# Designing a minibinder for a Serratia winged helix-turn-helix domain-containing protein

Target sequence: MKEITYGYLLGDDIKVDIGLGAITKMYFSRRLNYYTAEAIFIGDTAMQLLVYLLERAEHKVVTYSDILHDVWDQRDLVSSYKRLNQVISELRDKLEYVGLPSDFIITIRGQGYQINRTQAIKCLYSKLVVSGEDESTTHAL

Starting binder: MRFRVRAGDEVFEVRRDDGDEPSPEDIEEAYREVRKEARNISPRLFALILSFLRHLLRRLRRRR

Computed backbone of the complex, before any changes:
């Protein structure tokens, strides 16, 4: 059985869904029997950058050079510090919208970026789907 | 159970009687309601609703 990472859970209530290009803030009130989700969509490059940082930058600084190489150059995109800064700014805005702290992505001047360890980060896995049928929407954890 | 999914200006909401925690059966009924409305909502909202219901179902199955 092959597992595929489809997203990340940040803390208990923010879901990053890679395939959907979405970041979703979830709220669960058992007392009110009320369950909500508020989602925003982000672009493909922004999602790739976010995933890159979540995978590599929790415990260390990820350098500008490595980011430009792995997120832009390896994908045949035009890279520059200006483009990286623009995407980081967009990403910060989107993350703040869903309620992450303003310092979730930390700039280490002259070096790169790091993820603030104040949130628990859990990978979300799914089983390999044999067919793309929408009727099979339930997956084992 | 009452659940609500918002994406920008689009919102989808299902209401049921208050008083009971949702069961897996309640989630399955919500799936059916969403599928009945699939033509009336954007494909992206539909996918988000299904993703949210799947997450909620996993959360309920973990509770013991």
């Amino acid at each position: 059985m092959k597992e595929i990472t489809y997203g990340y859970l940040l803390g208990d209530d923010i879901k990053v869904d890679i395939g959907l290009g979405a970041i979703t803030k979830m709220y669960f009130s058992r007392r009110l029997n009320y369950y909500t989700a508020e989602a925003i969509f982000i672009g493909d490059t922004a999602m790739q950058l976010l995933v890159y940082l979540l995978e590599r930058a929790e415990h260390k600084v990820v350098t500008y050079s490595d980011i430009l190489h792995d997120v832009w150059d390896q994908r045949d995109l035009v890279s520059s510090y200006k483009r990286l800064n623009q995407v980081i700014s967009e990403l910060r805005d989107k993350l703040e919208y869903v309620g992450l702290p303003s310092d979730f992505i930390i700039t280490i001047r002259g070096q790169g970026y790091q993820i603030n360890r104040t949130q628990a980060i859990k990978c979300l896995y799914s089983k390999l789907v044999v067919s793309g049928e929408d009727e099979s929407t339930t997956h084992a954890l | 159970m009452r659940f609500r999914v918002r994406a920008g200006d689009e919102v989808f909401e299902v209401r049921r009687d208050d008083g009971d925690e949702p069961s897996p059966e309640d989630i399955e009924e919500a799936y059916r309601e969403v599928r009945k409305e699939a033509r009336n909502i954007s494909p992206r909202l539909f996918a988000l609703i299904l993703s949210f219901l799947r997450h909620l179902l996993r959360r309920l199955r973990r509770r013991r």

None of these binders has been made or tested; every structure and binding effect is a computed prediction.

## Mutant 1

Q: How does binding shift, if at all, with glutamate in place of the binder's Arg6 and tryptophan in place of its Phe52?

A: It is predicted to drop sharply, and no reliable bound arrangement emerges. In the starting binder, first-strand Arg6 forms backbone hydrogen bonds with target Ala37 and Ala39 and lies against Glu38. Second-helix Phe52 nestles among target Met26, Phe28, Tyr35, Thr36 and Ala37. Charge repulsion from Glu38 or crowding by tryptophan could be responsible. The starting design remains the running best.

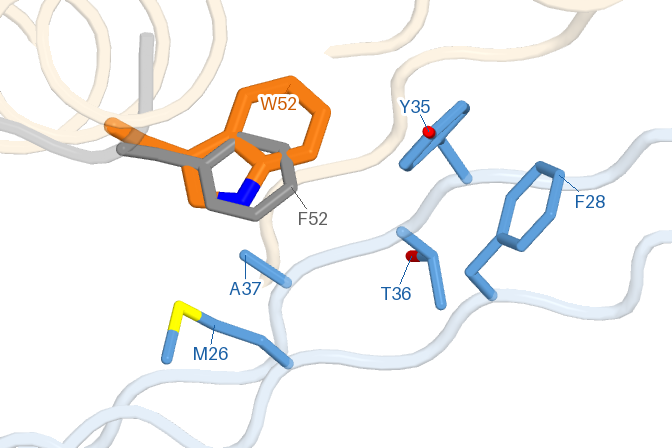
Tryptophan (orange, new) in place of Phe52 (gray, old), with target Met26, Phe28, Tyr35, Thr36 and Ala37 (blue). Here and below, any dashes link polar atoms that lie close in one sampled model; the text goes by what most predictions agree on, which may be fewer bonds.

## Mutant 2

Q: What does tryptophan in place of Leu56 do to the strength of the complex?

A: It weakens it in the model, and is dropped. This second-helix leucine touches target Phe28 and Tyr35; tryptophan keeps only Tyr35. Binder Phe52 also loses Phe28, and binder Glu21 loses its salt bridge to target Arg30. The large ring probably unsettles its neighbours.

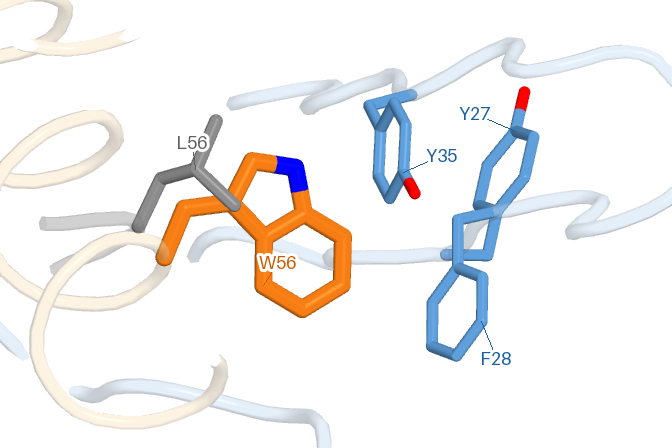
Tryptophan in place of Leu56, with target Tyr27, Phe28 and Tyr35.

## Mutant 3

Q: Does arginine in place of Glu25 make the binder less effective?

A: No, it is predicted to be about equally effective, and the running best stands. Neither side chain at this first-helix position holds a lasting target contact, which likely explains why reversing the charge matters little.

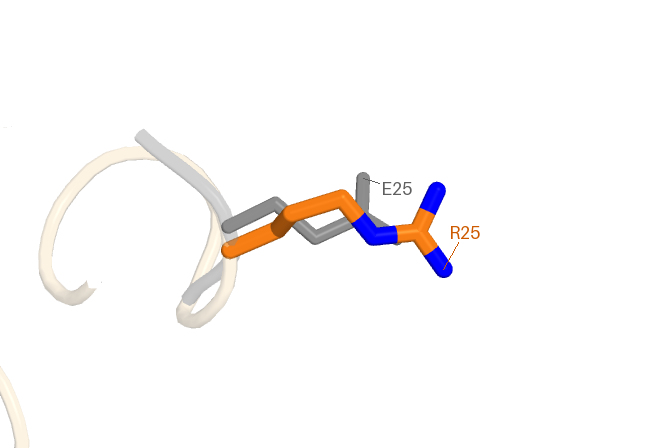
Arginine in place of Glu25, with no target residue near enough to draw.

## Mutant 4

Q: Is valine in place of Leu48 likely to strengthen binding?

A: Yes, the prediction improves, making this the running best. The second-helix leucine touches target Ala39; valine touches both Ala39 and Phe41, and binder Ala47 now meets target Leu20. A shorter hydrophobic side chain may let the helix settle closer.

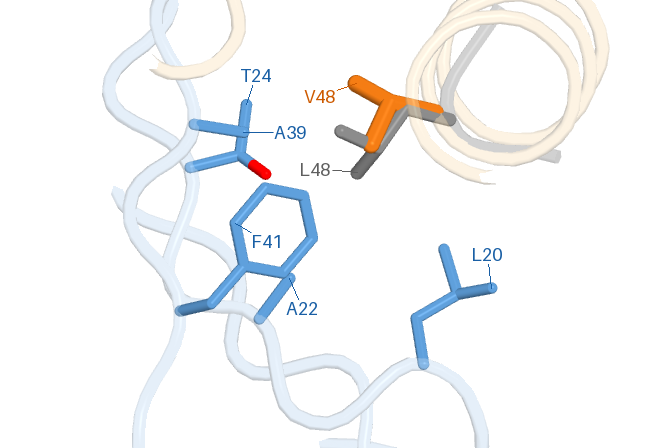
Valine in place of Leu48, with target Leu20, Ala39 and Phe41.

## Mutant 5

Q: Will the binder with valine in place of Arg2 bind worse?

A: No, about equally by prediction, so arginine stays. Both residues pair their first-strand backbone with target Asn33 and Tyr35 and rest against Tyr34, suggesting that the backbone matters most here. Binder Phe3 loses contact with target Tyr35 at no evident cost.

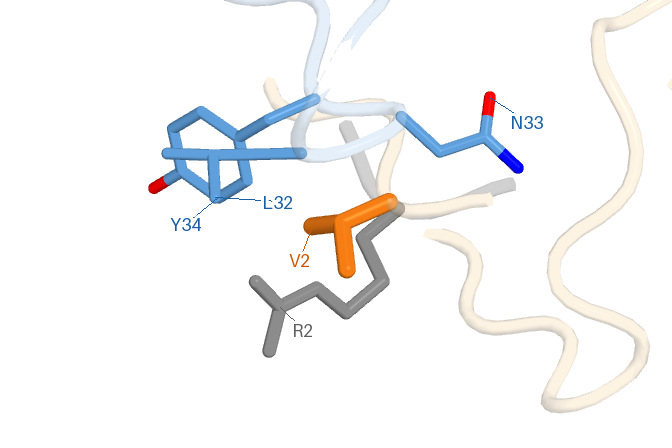
Valine in place of Arg2, with target Leu32, Asn33 and Tyr34.

## Mutant 6

Q: How does binding shift with isoleucine in place of Phe3?

A: Predicted binding shifts upward, and this becomes the running best. The first-strand phenylalanine leans on target Tyr35, whereas isoleucine only grazes it, so contacts do not explain the gain. Isoleucine's general preference for strands might contribute.

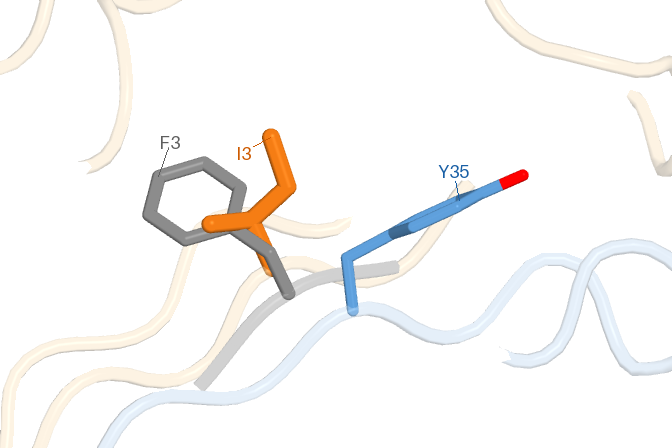
Isoleucine in place of Phe3, with target Tyr35.

## Mutant 7

Q: What do valine in place of Ala7 and leucine in place of Pro22 do to the complex?

A: They are predicted to strengthen it, and both join the running best. First-strand Val7 touches target Phe41, as alanine did, but offers more hydrophobic surface. Loop residue Leu22 keeps proline's contact with target Tyr35 and adds a backbone hydrogen bond to Asn33, perhaps because leucine has the amide hydrogen that proline lacks. Binder Arg58 also settles against target Tyr6. Neither mutation can be credited alone.

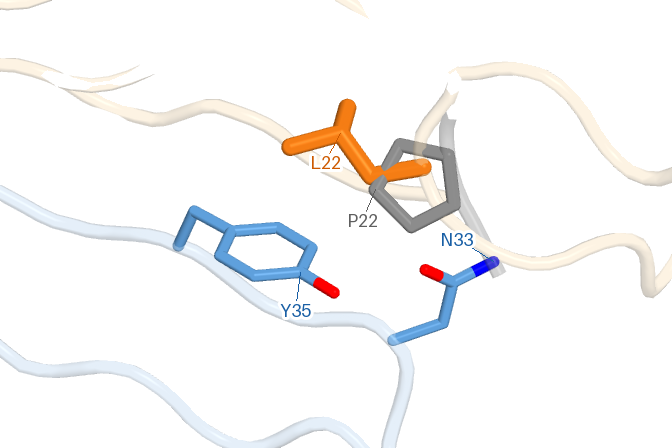
Leucine in place of Pro22, with target Asn33 and Tyr35.

## Mutant 8

Q: Does methionine in place of Arg59 make the binder less effective?

A: No, computed binding is about the same, and arginine stays. This second-helix arginine lies against target Phe28; methionine reaches Tyr35 too. Meanwhile, binder Val5 loses target Ala37 and binder Ala47 loses target Leu20, possibly offsetting any gain.

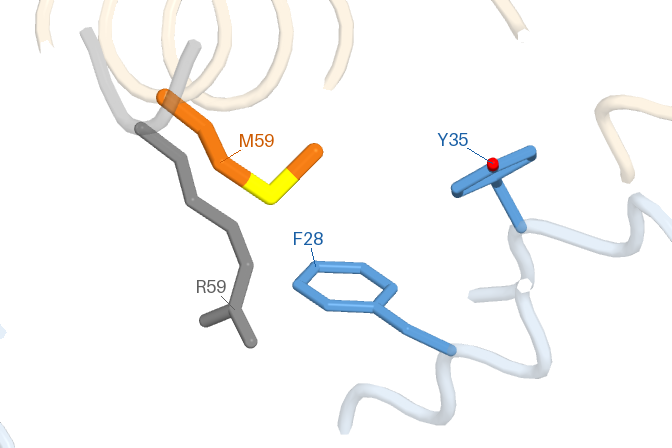
Methionine in place of Arg59, with target Phe28 and Tyr35.

## Mutant 9

Q: Is glutamate in place of Arg2 likely to strengthen binding?

A: No, it is predicted to be neutral and is not kept. The backbone bonds to target Asn33 and Tyr35 persist, as does contact with Tyr34. Positive, hydrophobic and negative side chains all appear acceptable here.

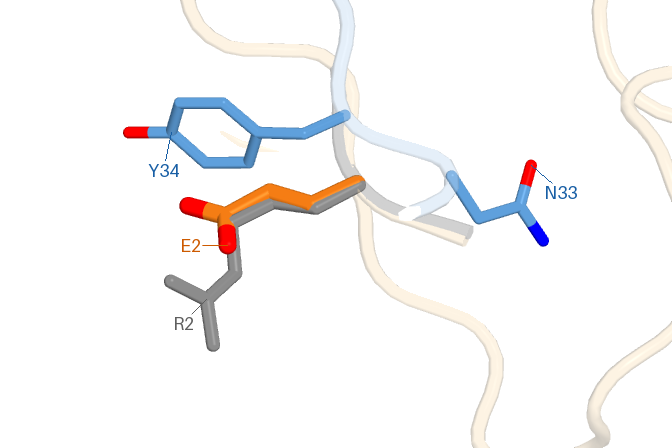
Glutamate in place of Arg2, with target Asn33 and Tyr34.

## Mutant 10

Q: Will the binder with arginine in place of Lys36 and methionine in place of Arg59 bind worse?

A: No, about equally in the model, and neither is kept. First-helix position 36 has no persistent target contact with either side chain. Met59 again adds target Tyr35 to Phe28. The same Val5 and Ala47 contacts disappear, along with binder Ser51's backbone hydrogen bond to target Lys15.

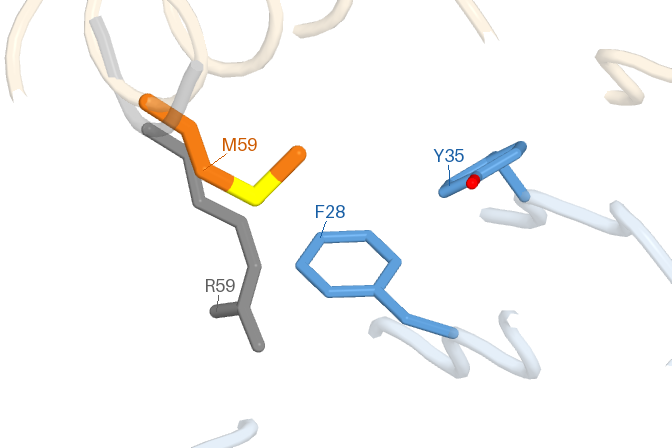
Methionine in place of Arg59, with target Phe28 and Tyr35.

## Mutant 11

Q: How does binding shift with isoleucine in place of Val7?

A: It shows no real predicted shift, so valine stays. Both touch target Phe41, suggesting that either branched side chain suits this aromatic neighbour. Binder Arg58 gains a hydrogen bond to the backbone of target Tyr125, while binder Val5 loses target Ala37.

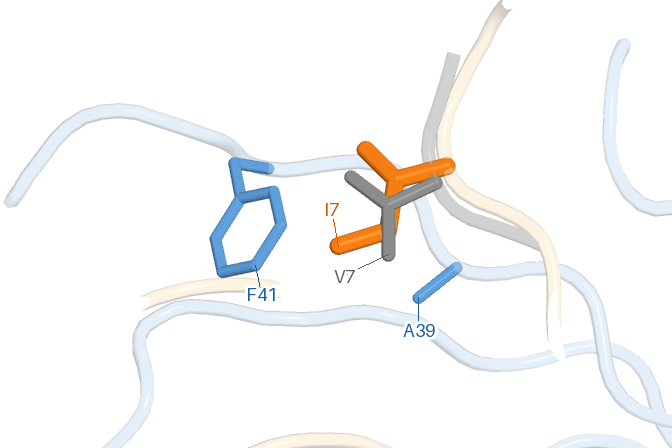
Isoleucine in place of Val7, with target Ala39 and Phe41.

## Mutant 12

Q: What does asparagine in place of Leu22 do to the complex?

A: It is predicted to weaken it, and leucine stays. Asparagine preserves the backbone bond to target Asn33 and the contact with Tyr35, even adding a hydrogen bond to Tyr35. Binder Met1 also reaches that tyrosine, but binder Glu21 loses its salt bridge to target Arg30. A hydrophobic side chain may suit the tyrosine ring better than a polar amide.

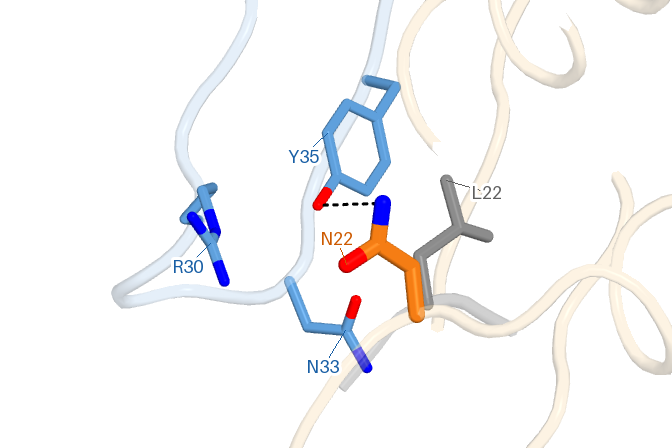
Asparagine in place of Leu22, with target Arg30, Asn33 and Tyr35.

## Mutant 13

Q: Does tyrosine in place of Leu56 make the binder less effective?

A: Yes, far less effective by prediction, so it is dropped. Tyrosine retains leucine's contacts with target Phe28 and Tyr35, but binder His55 loses Phe28 and binder Ala47 loses target Leu20. As with tryptophan, a rigid ring may disturb the helix's fit, though the contacts do not explain the size of the fall.

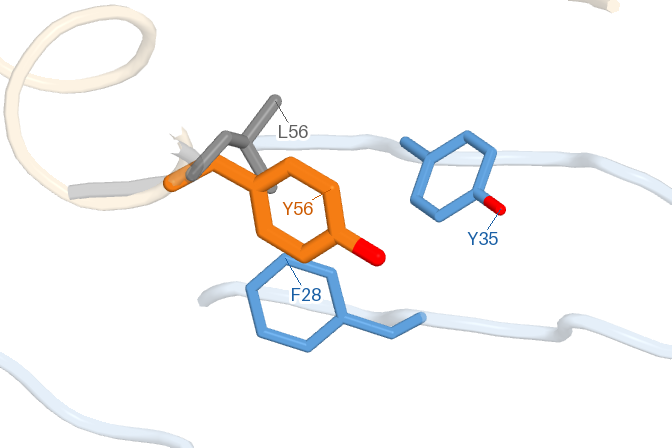
Tyrosine in place of Leu56, with target Phe28 and Tyr35.

## Mutant 14

Q: Is isoleucine in place of Val5 likely to strengthen binding?

A: No, modelled binding weakens, and valine stays. Both touch target Ala37 from the first strand. However, binder Val48, Phe52 and Arg58 lose their resting contacts with target Ala39, Tyr35 and Tyr6, respectively. The extra carbon may nudge the second helix out of position.

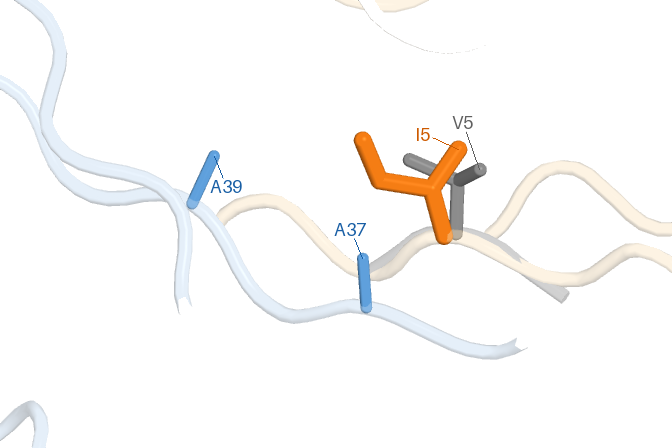
Isoleucine in place of Val5, with target Ala37 and Ala39.

## Mutant 15

Q: Will the binder with methionine in place of Arg59 and glutamine in place of Arg64 bind worse?

A: No, about equally well in the prediction, and neither is kept. Met59 touches only target Phe28, like arginine, and terminal position 64 holds no lasting target contact before or after. Binder Val5 loses target Ala37 and the Glu21 salt bridge to target Arg30 disappears, so losing that bridge is not necessarily costly.

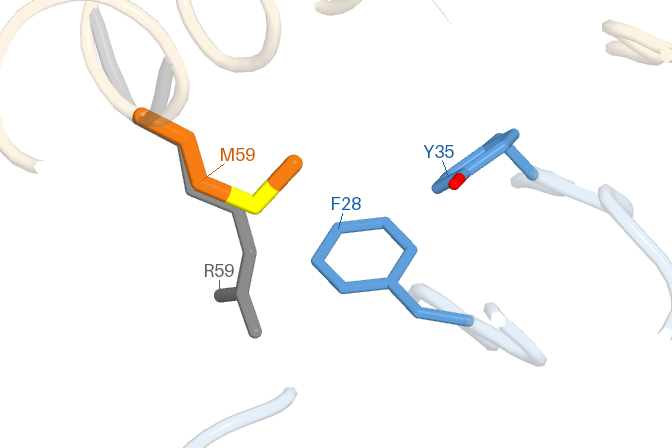
Methionine in place of Arg59, with target Phe28 and Tyr35.

## Mutant 16

Q: How does binding shift with isoleucine in place of Leu22 and phenylalanine in place of Arg58?

A: Predicted binding hardly shifts, and the running best stands. Ile22 keeps leucine's contacts with target Asn33 and Tyr35. Second-helix Arg58 touches and hydrogen-bonds to target Tyr6, whereas phenylalanine finds no stable partner. That interaction may be dispensable, although the two mutations could mask each other.

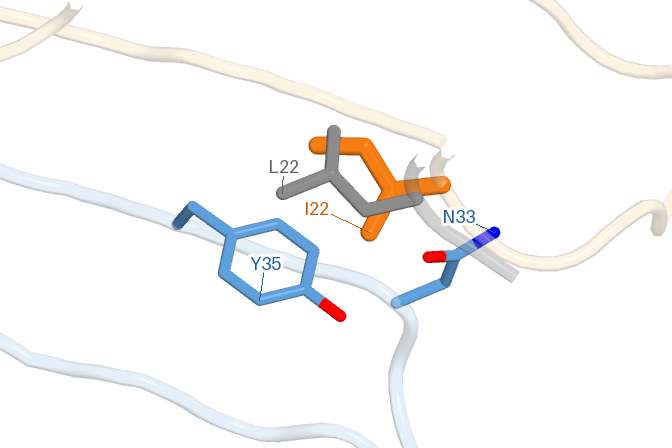
Isoleucine in place of Leu22, with target Asn33 and Tyr35.

## The resulting design

The best design overall is mutant 7, carrying Ile3, Val7, Leu22 and Val48. It is predicted to bind far better than the starting binder, with a confidently modelled interface.

Final binder: MRIRVRVGDEVFEVRRDDGDELSPEDIEEAYREVRKEARNISPRLFAVILSFLRHLLRRLRRRR

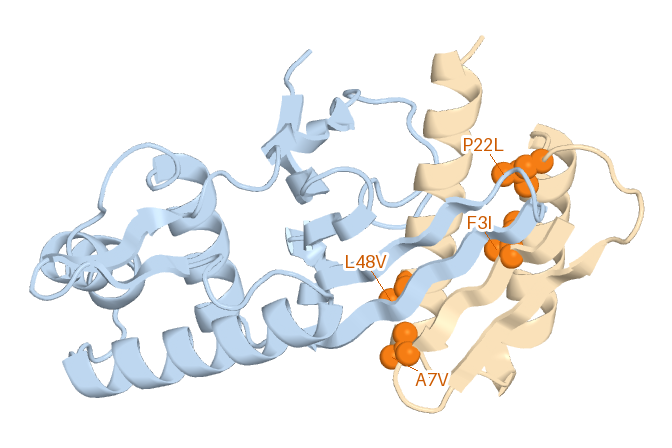
The final complex, with the target pale blue, the binder pale orange and the mutated side chains as orange spheres.

## What this target wants

The predictions favor a binder strand whose residues 2, 4 and 6 pair through their backbone with target Asn33, Tyr35, Ala37 and Ala39. Position 2 tolerates varied side chains. Isoleucine is favored over phenylalanine at 3 and valine over isoleucine at 5, while either valine or isoleucine serves at 7, beside target Phe41.

On the binder's second helix, they favor compact Val48 against target Ala39 and Phe41, and Leu56 against target Phe28 and Tyr35. Phe52 sits centrally in this hydrophobic patch, and Ser51 hydrogen-bonds to target Lys15 and Asp17, though neither is mutated alone. In the loop, position 22 appears to suit leucine or isoleucine beside target Tyr35. The substitutions tried at binder positions 25, 36, 59 and 64 make little difference.

The predictions argue against tryptophan or tyrosine at 56, extra bulk at 5, asparagine at 22, and the combination of Glu6 with Trp52.